The target is a putative ArsR transcriptional regulator from Alphaproteobacteria. Its site spans a helical surface and an adjoining pair of strands joined by a short loop. All structures and effects on binding described here are computational predictions rather than measurements.

Target sequence: MTARPLTRPAAERLADRLRPLAQPQRLMILSLLLAGEHTVGEIETRTGIGQPALSQQLAELRRSGLVTTRRAARQVHYRIADTAGLRQTRAILTLFGDDAPQIRAEAPADPVPATPSPATPSRAAPPPDGAARFVHILAPGT

Starting binder: QEFDWDEMEREAERFVRAGMSPEEAARILVEKYARKYGIVSRRELKAAYNELYALVYEKYEEYRRRQ

Backbone model:
Amino acid sequence: MTARPLTRPAAERLADRLRPLAQPQRLMILSLLLAGEHTVGEIETRTGIGQPALSQQLAELRRSGLVTTRRAARQVHYRIADTAGLRQTRAILTLFGDDAPQIRAEAPADPVPATPSPATPSRAAPPPDGAARFVHILAPGT
Amino acid sequence: QEFDWDEMEREAERFVRAGMSPEEAARILVEKYARKYGIVSRRELKAAYNELYALVYEKYEEYRRRQ
């Protein structure tokens, strides 16, 4: 690219694309999503952002086109939508050098450790032969 | 067994259009789908609530923006 000043319309478009990124909770979510897809529960656990704020920020990230979803099994997985979003996220997070958010230094209650234990798979395994048969027996549209 | 996401989305949208709050709609959906899918543990119920709350909120945002 030759070095020319941006036109006013181009600068306005760039500013509009930056605006969704200029929010603390969104930056926290995006920094997590750089490492890969995450479910709503994983994002809550890792960032400490609870409802309703979590869903508000995820909705804004989706509306802005930075984040997209994939539905699988019983969870929705959030990810950065495309290569441009990945570049933009990396760029903004490193824009001022390696100054990381000071979440750990400021909040001794790291929200992360409590939940991601792999122990969650102990939902009552669906012996649910019985449950499936019960639903079948209940076939009157319950 | 996978969630029927299309059905859940349609119900979420219907509840939102009827003026239901995201919290109330998510609670109703969790109750229905926990029964349908045999979800009984507190951890799994909390996880389902988070997923369904997020789904409902997306429909809530879409509906509010069209008003």
């Amino acid at each position: 690219m030759t070095a020319r000043p941006l036109t006013r319309p181009a600068a306005e478009r760039l500013a509009d694309r930056l605006r969704p990124l200029a929010q603390p909770q969104r930056l926290m979510i995006l920094s997590l999503l750089l490492a890969g897809e995450h479910t709503v529960g994983e994002i809550e656990t890792r960032t400490g952002i609870g409802q309703p704020a979590l869903s508000q920020q995820l909705a804004e990230l989706r509306r802005s086109g930075l984040v997209t979803t994939r539905r699988a099994a019983r969870q929705v997985h959030y990810r950065i939508a495309d290569t441009a979003g990945l570049r933009q996220t990396r760029a903004i997070l490193t824009l001022f050098g390696d100054d990381a958010p000071q979440i750990r230094a400021e909040a001794p209650a790291d929200p992360v450790p409590a939940t991601p234990s792999p122990a969650t798979p102990s939902r009552a395994a669906p012996p649910p032969d019985g449950a499936a048969r019960f639903v079948h027996i209940l076939a009157p549209g319950t | 067994q996978e969630f029927d996401w299309d059905e859940m989305e349609r119900e979420a949208e219907r509840f939102v259009r009827a003026g239901m709050s995201p919290e109330e709609a998510a609670r109703i959906l969790v109750e229905k789908y926990a029964r349908k899918y045999g979800i009984v543990s507190r951890r799994e119920l909390k996880a389902a609530y988070n997923e369904l709350y997020a789904l409902v909120y997306e429909k809530y945002e879409e509906y509010r923006r069209r008003q």

The binder's N-terminal residues, including Phe3 and Trp5, lie against the target's strands and loop from Arg71 to Val76. Its third helix crosses target Val40 and Glu44 and runs along the stretch from Gln51 to Arg63. Each mutant is compared with the parent sequence, the best design so far.

The first mutant, with methionine in place of binder Gln1, ranks worse. Both residues hydrogen-bond to target Arg74 through the backbone. The binder's pose shifts, but the contacts do not explain the decline.

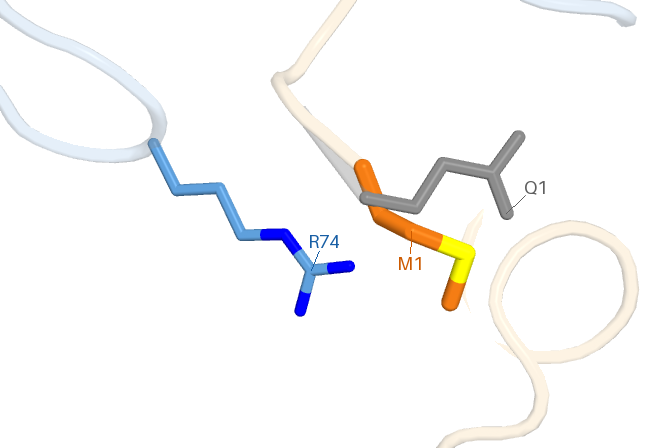
Methionine in place of Gln1 near target Arg74, with the old side chain gray, the new one orange and target residues blue. Here and below, any dashes link polar atoms that lie close in one sampled model; a bond that most other predictions lack is treated as absent in the text.

Asparagine in place of binder Glu51 is predicted to be beneficial. The glutamate lies against target Val40 and Gln75 and hydrogen-bonds to the Val76 backbone. In an adjusted pose, asparagine leaves Val40, nestles against Gln75 and Val76, and hydrogen-bonds to Gln75 and the backbone of Arg74 and Val76. Its short amide, both donor and acceptor, probably suits this strand edge better than a carboxylate. Binder Glu62 also gains a salt bridge to target Arg62. This mutant becomes the parent sequence.

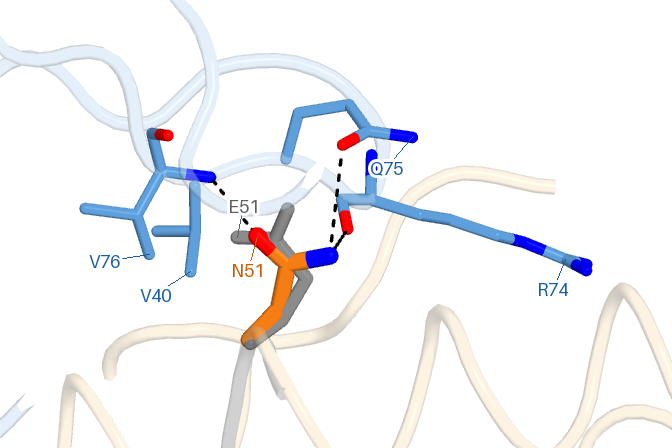
Asparagine in place of Glu51, with target Val40, Arg74, Gln75 and Val76.

Leucine in place of binder Asn50 is predicted to be neutral and is not kept. Hydrogen bonds to target Glu44 and Gln51 give way to packing against the same residues, while contact with Val40 is lost. Packing may roughly compensate for the polar bonds.

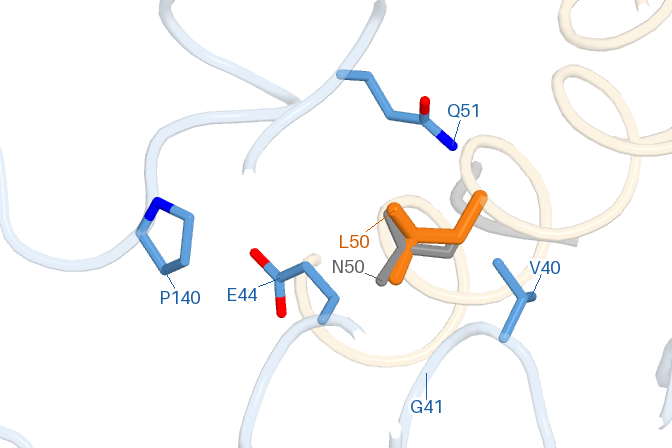
Leucine in place of Asn50, with target Val40, Glu44 and Gln51.

With phenylalanine in place of binder Ala54, the design ranks far worse. Alanine's backbone hydrogen bond to target Ser55 disappears, and the ring meets Val76 and Tyr78. The pose moves, binder Glu58 loses its contacts with target Arg62 and Tyr78, and the Glu62 salt bridge breaks. The ring seems too bulky for the helix to stay seated.

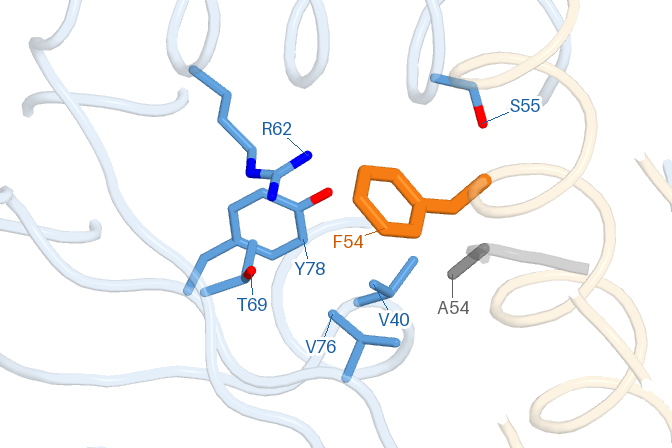
Phenylalanine in place of Ala54, with target Ser55, Arg62, Val76 and Tyr78.

The next mutant carries glutamine in place of binder Glu2, lysine in place of Tyr37 and methionine in place of Tyr57, and it underperforms severely in silico. In the parent sequence, these residues respectively touch target Ala73, graze Arg74 and rest on Ser55 and Gln56. Losing the broad Tyr57 ring may matter, but the mutant cannot be placed reliably and no mutation can be singled out.

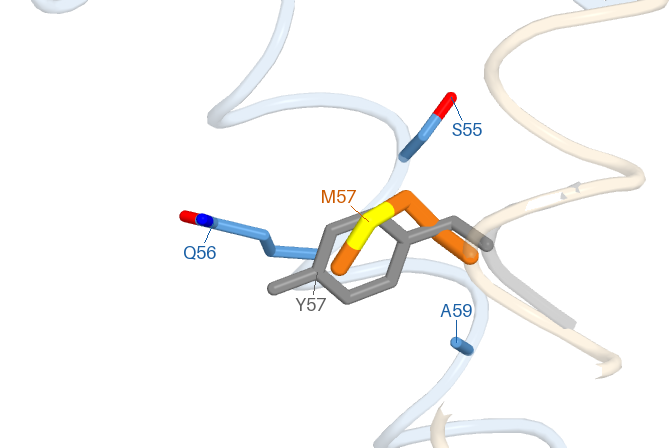
Methionine in place of Tyr57, overlaid on the earlier pose, with target Ser55, Gln56 and Ala59.

Combining tryptophan in place of binder Glu9, arginine in place of Lys46 and phenylalanine in place of Tyr49 is predicted to be strongly deleterious. The original residues form salt bridges with target Arg71 and Glu44 and lie against Gln51, respectively. Tryptophan cannot replace the charge pairing with Arg71, a possible cause, although no dependable pose emerges to confirm it.

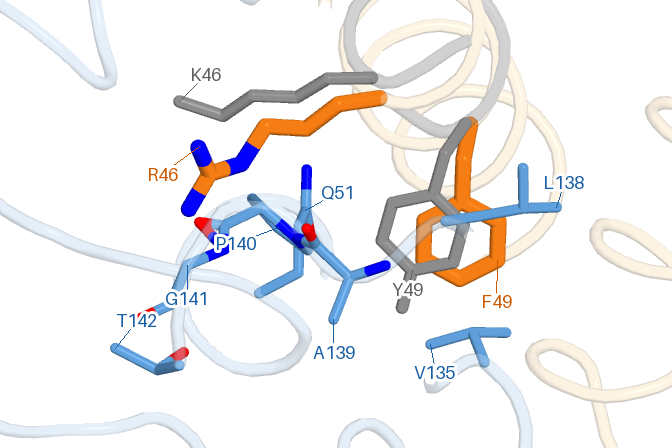
Arginine in place of Lys46 and phenylalanine in place of Tyr49, overlaid on the earlier pose, with target Gln51 and Leu138.

A mutant with asparagine in place of binder Glu23, serine in place of Lys46 and glutamate in place of Leu55 ranks much worse. Position 23 loses only a faint contact with target Phe134, but serine gives up the salt bridge to target Glu44. Glu55 pairs with target Arg71 and touches Val76, while elsewhere a bridge to Arg74 appears and that to Arg62 vanishes. New charge pairs evidently do not guarantee a better prediction.

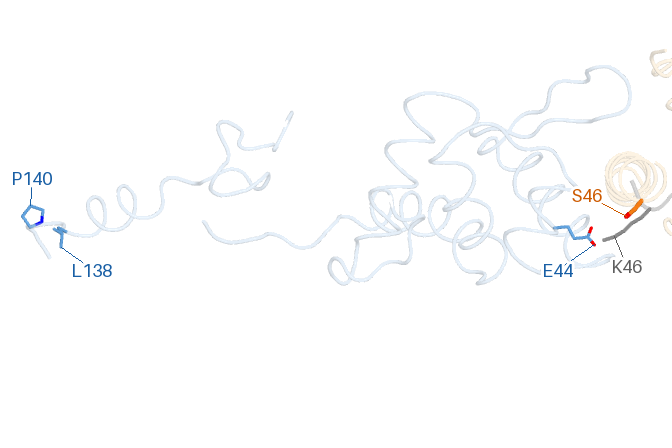
Serine in place of Lys46, with target Glu44, Leu138 and Pro140.

Methionine in place of binder Gln1, phenylalanine in place of Trp5 and lysine in place of Arg27 together underperform by a wide margin in silico. Phenylalanine still covers target Arg71 and Arg74 to Val76, but lacks the indole NH that bonds to the Ala73 backbone. Met1 only brushes Arg74, position 27 has no consistent target contact, and the shifted pose loses the Arg62 salt bridge. Since Met1 is unfavorable alone, Phe5 cannot take all the blame.

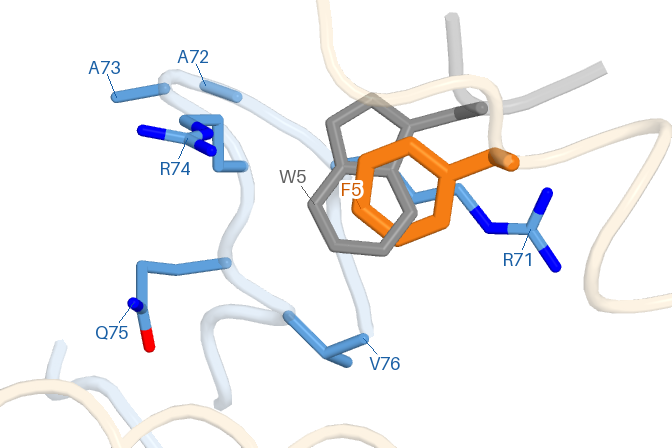
Phenylalanine in place of Trp5, with target Arg71 through Val76.

The design also ranks worse with serine in place of binder Glu2, arginine in place of Lys46 and threonine in place of Glu58. The pose shifts, though the first two preserve their contacts with target Ala73 and Glu44. Glu58 lies against target Arg62, pairs with Arg71 and hydrogen-bonds to Tyr78, whereas short, uncharged threonine scarcely reaches Arg62 and Tyr78. This is the likeliest source of the decline.

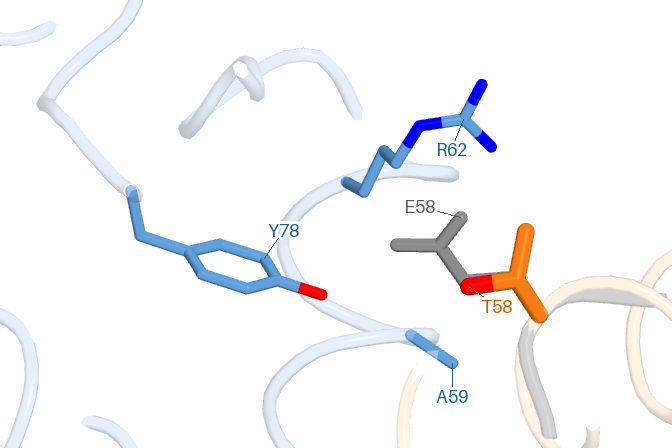
Threonine in place of Glu58, with target Ala59, Arg62 and Tyr78.

On its own, arginine in place of binder Lys46 leaves the ranking essentially unchanged and is not adopted. The salt bridge to target Glu44 persists, and new contacts with Phe134 and Leu138 in the target's tail bring no evident gain. Either positive side chain seems adequate, which points to the accompanying mutations in the earlier Arg46 mutants.

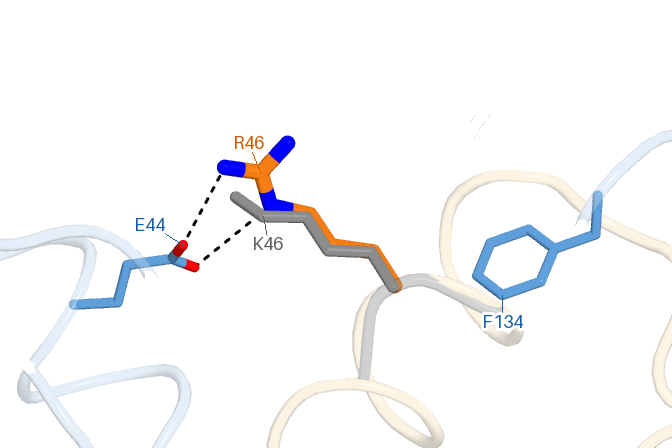
Arginine in place of Lys46, with target Glu44 and Phe134.

Glutamine in place of binder Glu23 is likewise predicted to be neutral, and the parent sequence stands. A glancing contact with target Phe134 is exchanged for one with Pro52, as befits a peripheral position.

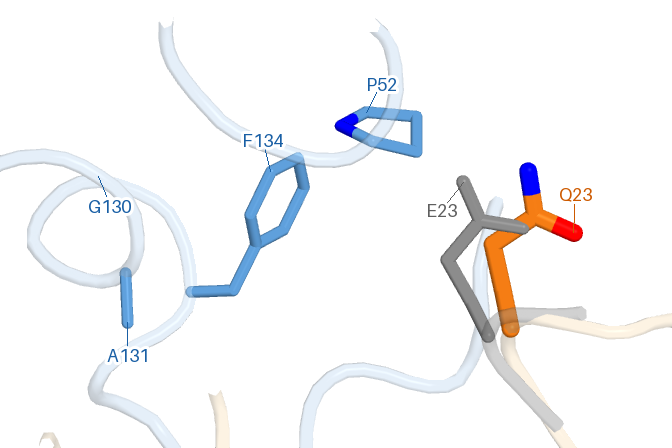
Glutamine in place of Glu23, with target Pro52 and Phe134.

With lysine in place of binder Glu2, threonine in place of Phe3 and tyrosine in place of Trp5, the mutant ranks far worse. In the parent sequence, all three contact target Ala73, and both rings lie against Arg74. Shrinking the aromatic surface while adding positive charge near target arginines may undo this grip, but the mutant's placement is too uncertain to say.

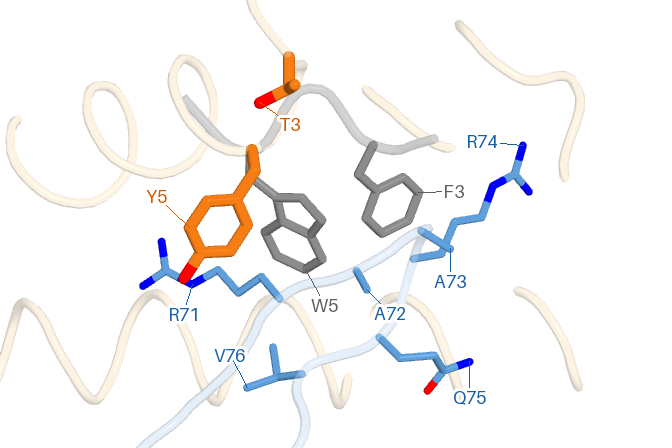
Tyrosine in place of Trp5 and threonine in place of Phe3, overlaid on the earlier pose, with target Arg71 through Val76.

Glutamine in place of binder Glu23, glycine in place of Arg27 and glutamate in place of Asn51 are jointly predicted to be deleterious. Neither Gln23 nor Gly27 engages the target consistently. Glu51 returns to target Val40 and forfeits the hydrogen bonds to Arg74 and Gln75, and the altered pose loses bonds to Tyr78 and Arg62. This mirrors the earlier gain from asparagine, although glycine may also weaken the binder's second helix.

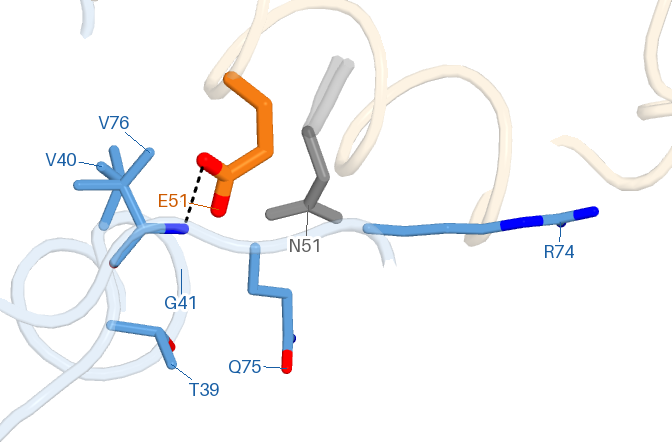
Glutamate in place of Asn51, with target Val40, Arg74, Gln75 and Val76.

A mutant with aspartate in place of binder Glu2, tyrosine in place of Glu24 and glutamate in place of Arg27 outperforms the parent sequence in silico. Aspartate keeps the contact with target Ala73, and positions 24 and 27 have no lasting target contact before or after. The contacts therefore do not explain the gain, and all three mutations pass into the new parent sequence together.

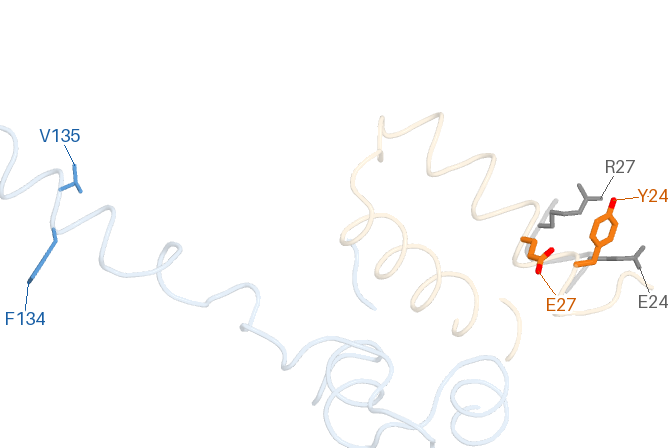
Glutamate in place of Arg27 and tyrosine in place of Glu24, with target Phe134 and Val135.

Methionine in place of binder Gln1, tyrosine in place of Phe3 and phenylalanine in place of Ala54 are predicted to be highly deleterious in combination. Met1 keeps its backbone bond to target Arg74, and Phe54 extends from Val76 to Tyr78. Tyr3 stays against Arg74, but both it and binder Trp5 lose their hydrogen bonds to target Ala73, and binder Asn51 loses its bond to Gln75. Met1 and Phe54 are each unfavorable alone, so the effect of Tyr3 is unresolved.

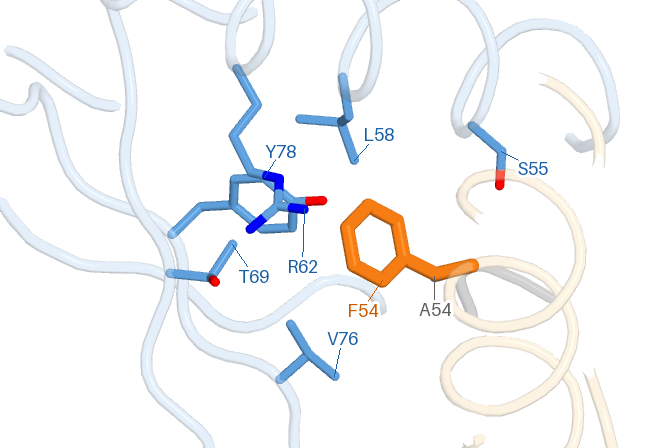
Phenylalanine in place of Ala54, with target Ser55, Arg62, Val76 and Tyr78.

With glutamate in place of binder Arg43, serine in place of Asn50 and tryptophan in place of Glu58, the design underperforms in silico. Position 43 stays clear of steady contact, and serine retains the hydrogen bond to target Glu44. Tryptophan lies across target Ala59, Arg62 and Arg63 in a shifted pose, abandoning the bonds to Arg71 and Tyr78. As with threonine, the missing carboxylate is a plausible cause.

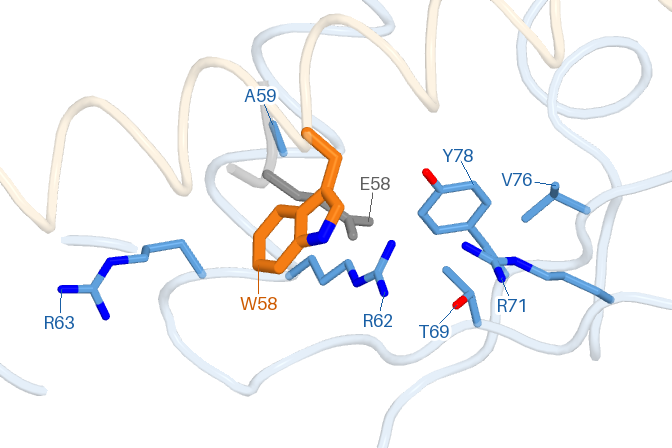
Tryptophan in place of Glu58, with target Arg62, Arg63, Arg71 and Tyr78.

Arginine in place of binder Asn51, lysine in place of Glu61 and glutamate in place of Arg65 yield a mutant that ranks far worse. The latter two could in principle relieve repulsion from target Glu60 and Arg63, but a long, positive arginine probably cannot reproduce asparagine's bonds to Arg74, Gln75 and Val76. Without a trustworthy pose, this remains conjecture.

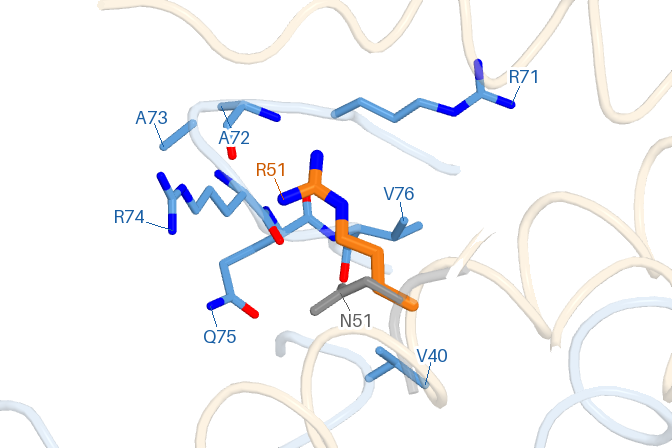
Arginine in place of Asn51, overlaid on the earlier pose, with target Val40 and Arg71 through Val76.

The best design thus carries Asp2, Tyr24, Glu27 and Asn51. It ranks far better than the starting binder, and its interface is predicted with confidence.

Final binder: QDFDWDEMEREAERFVRAGMSPEYAAEILVEKYARKYGIVSRRELKAAYNNLYALVYEKYEEYRRRQ

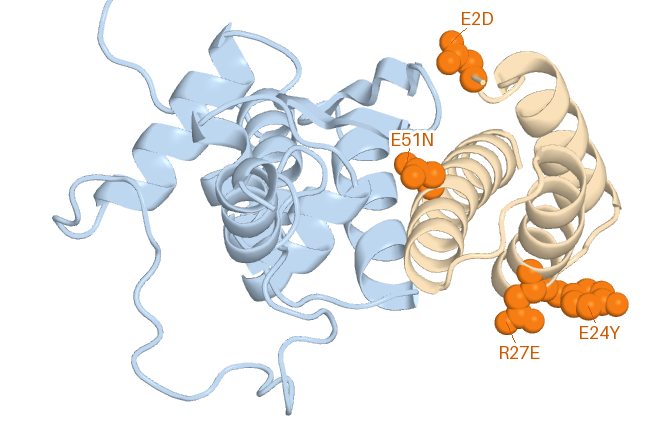
The final complex, with the target pale blue, the binder pale orange and side chains that differ from the start as orange spheres.

The predictions favor a binder that grips the target's strands and loop with a short amide at position 51, bonded to Arg74 through Val76, and with aromatic Phe3 and Trp5 around Ala73 and Arg74. Ala54 should stay small beside target Val76, while binder Tyr53 and Tyr57 cover the target's helical surface. The favored designs pair binder Glu9 and Glu58 with target Arg71, Glu58 also with Tyr78, and Glu62 with Arg62, and they offer lysine or arginine at position 46 to target Glu44. Binder positions 23 and 50 tolerate the single mutations tried. The predictions disfavor methionine at position 1, phenylalanine at 54 and glutamate at 51; less certainly, because the evidence comes from combined mutations, they also disfavor arginine at 51, smaller rings at 5 and loss of the charge at 9, 46 or 58.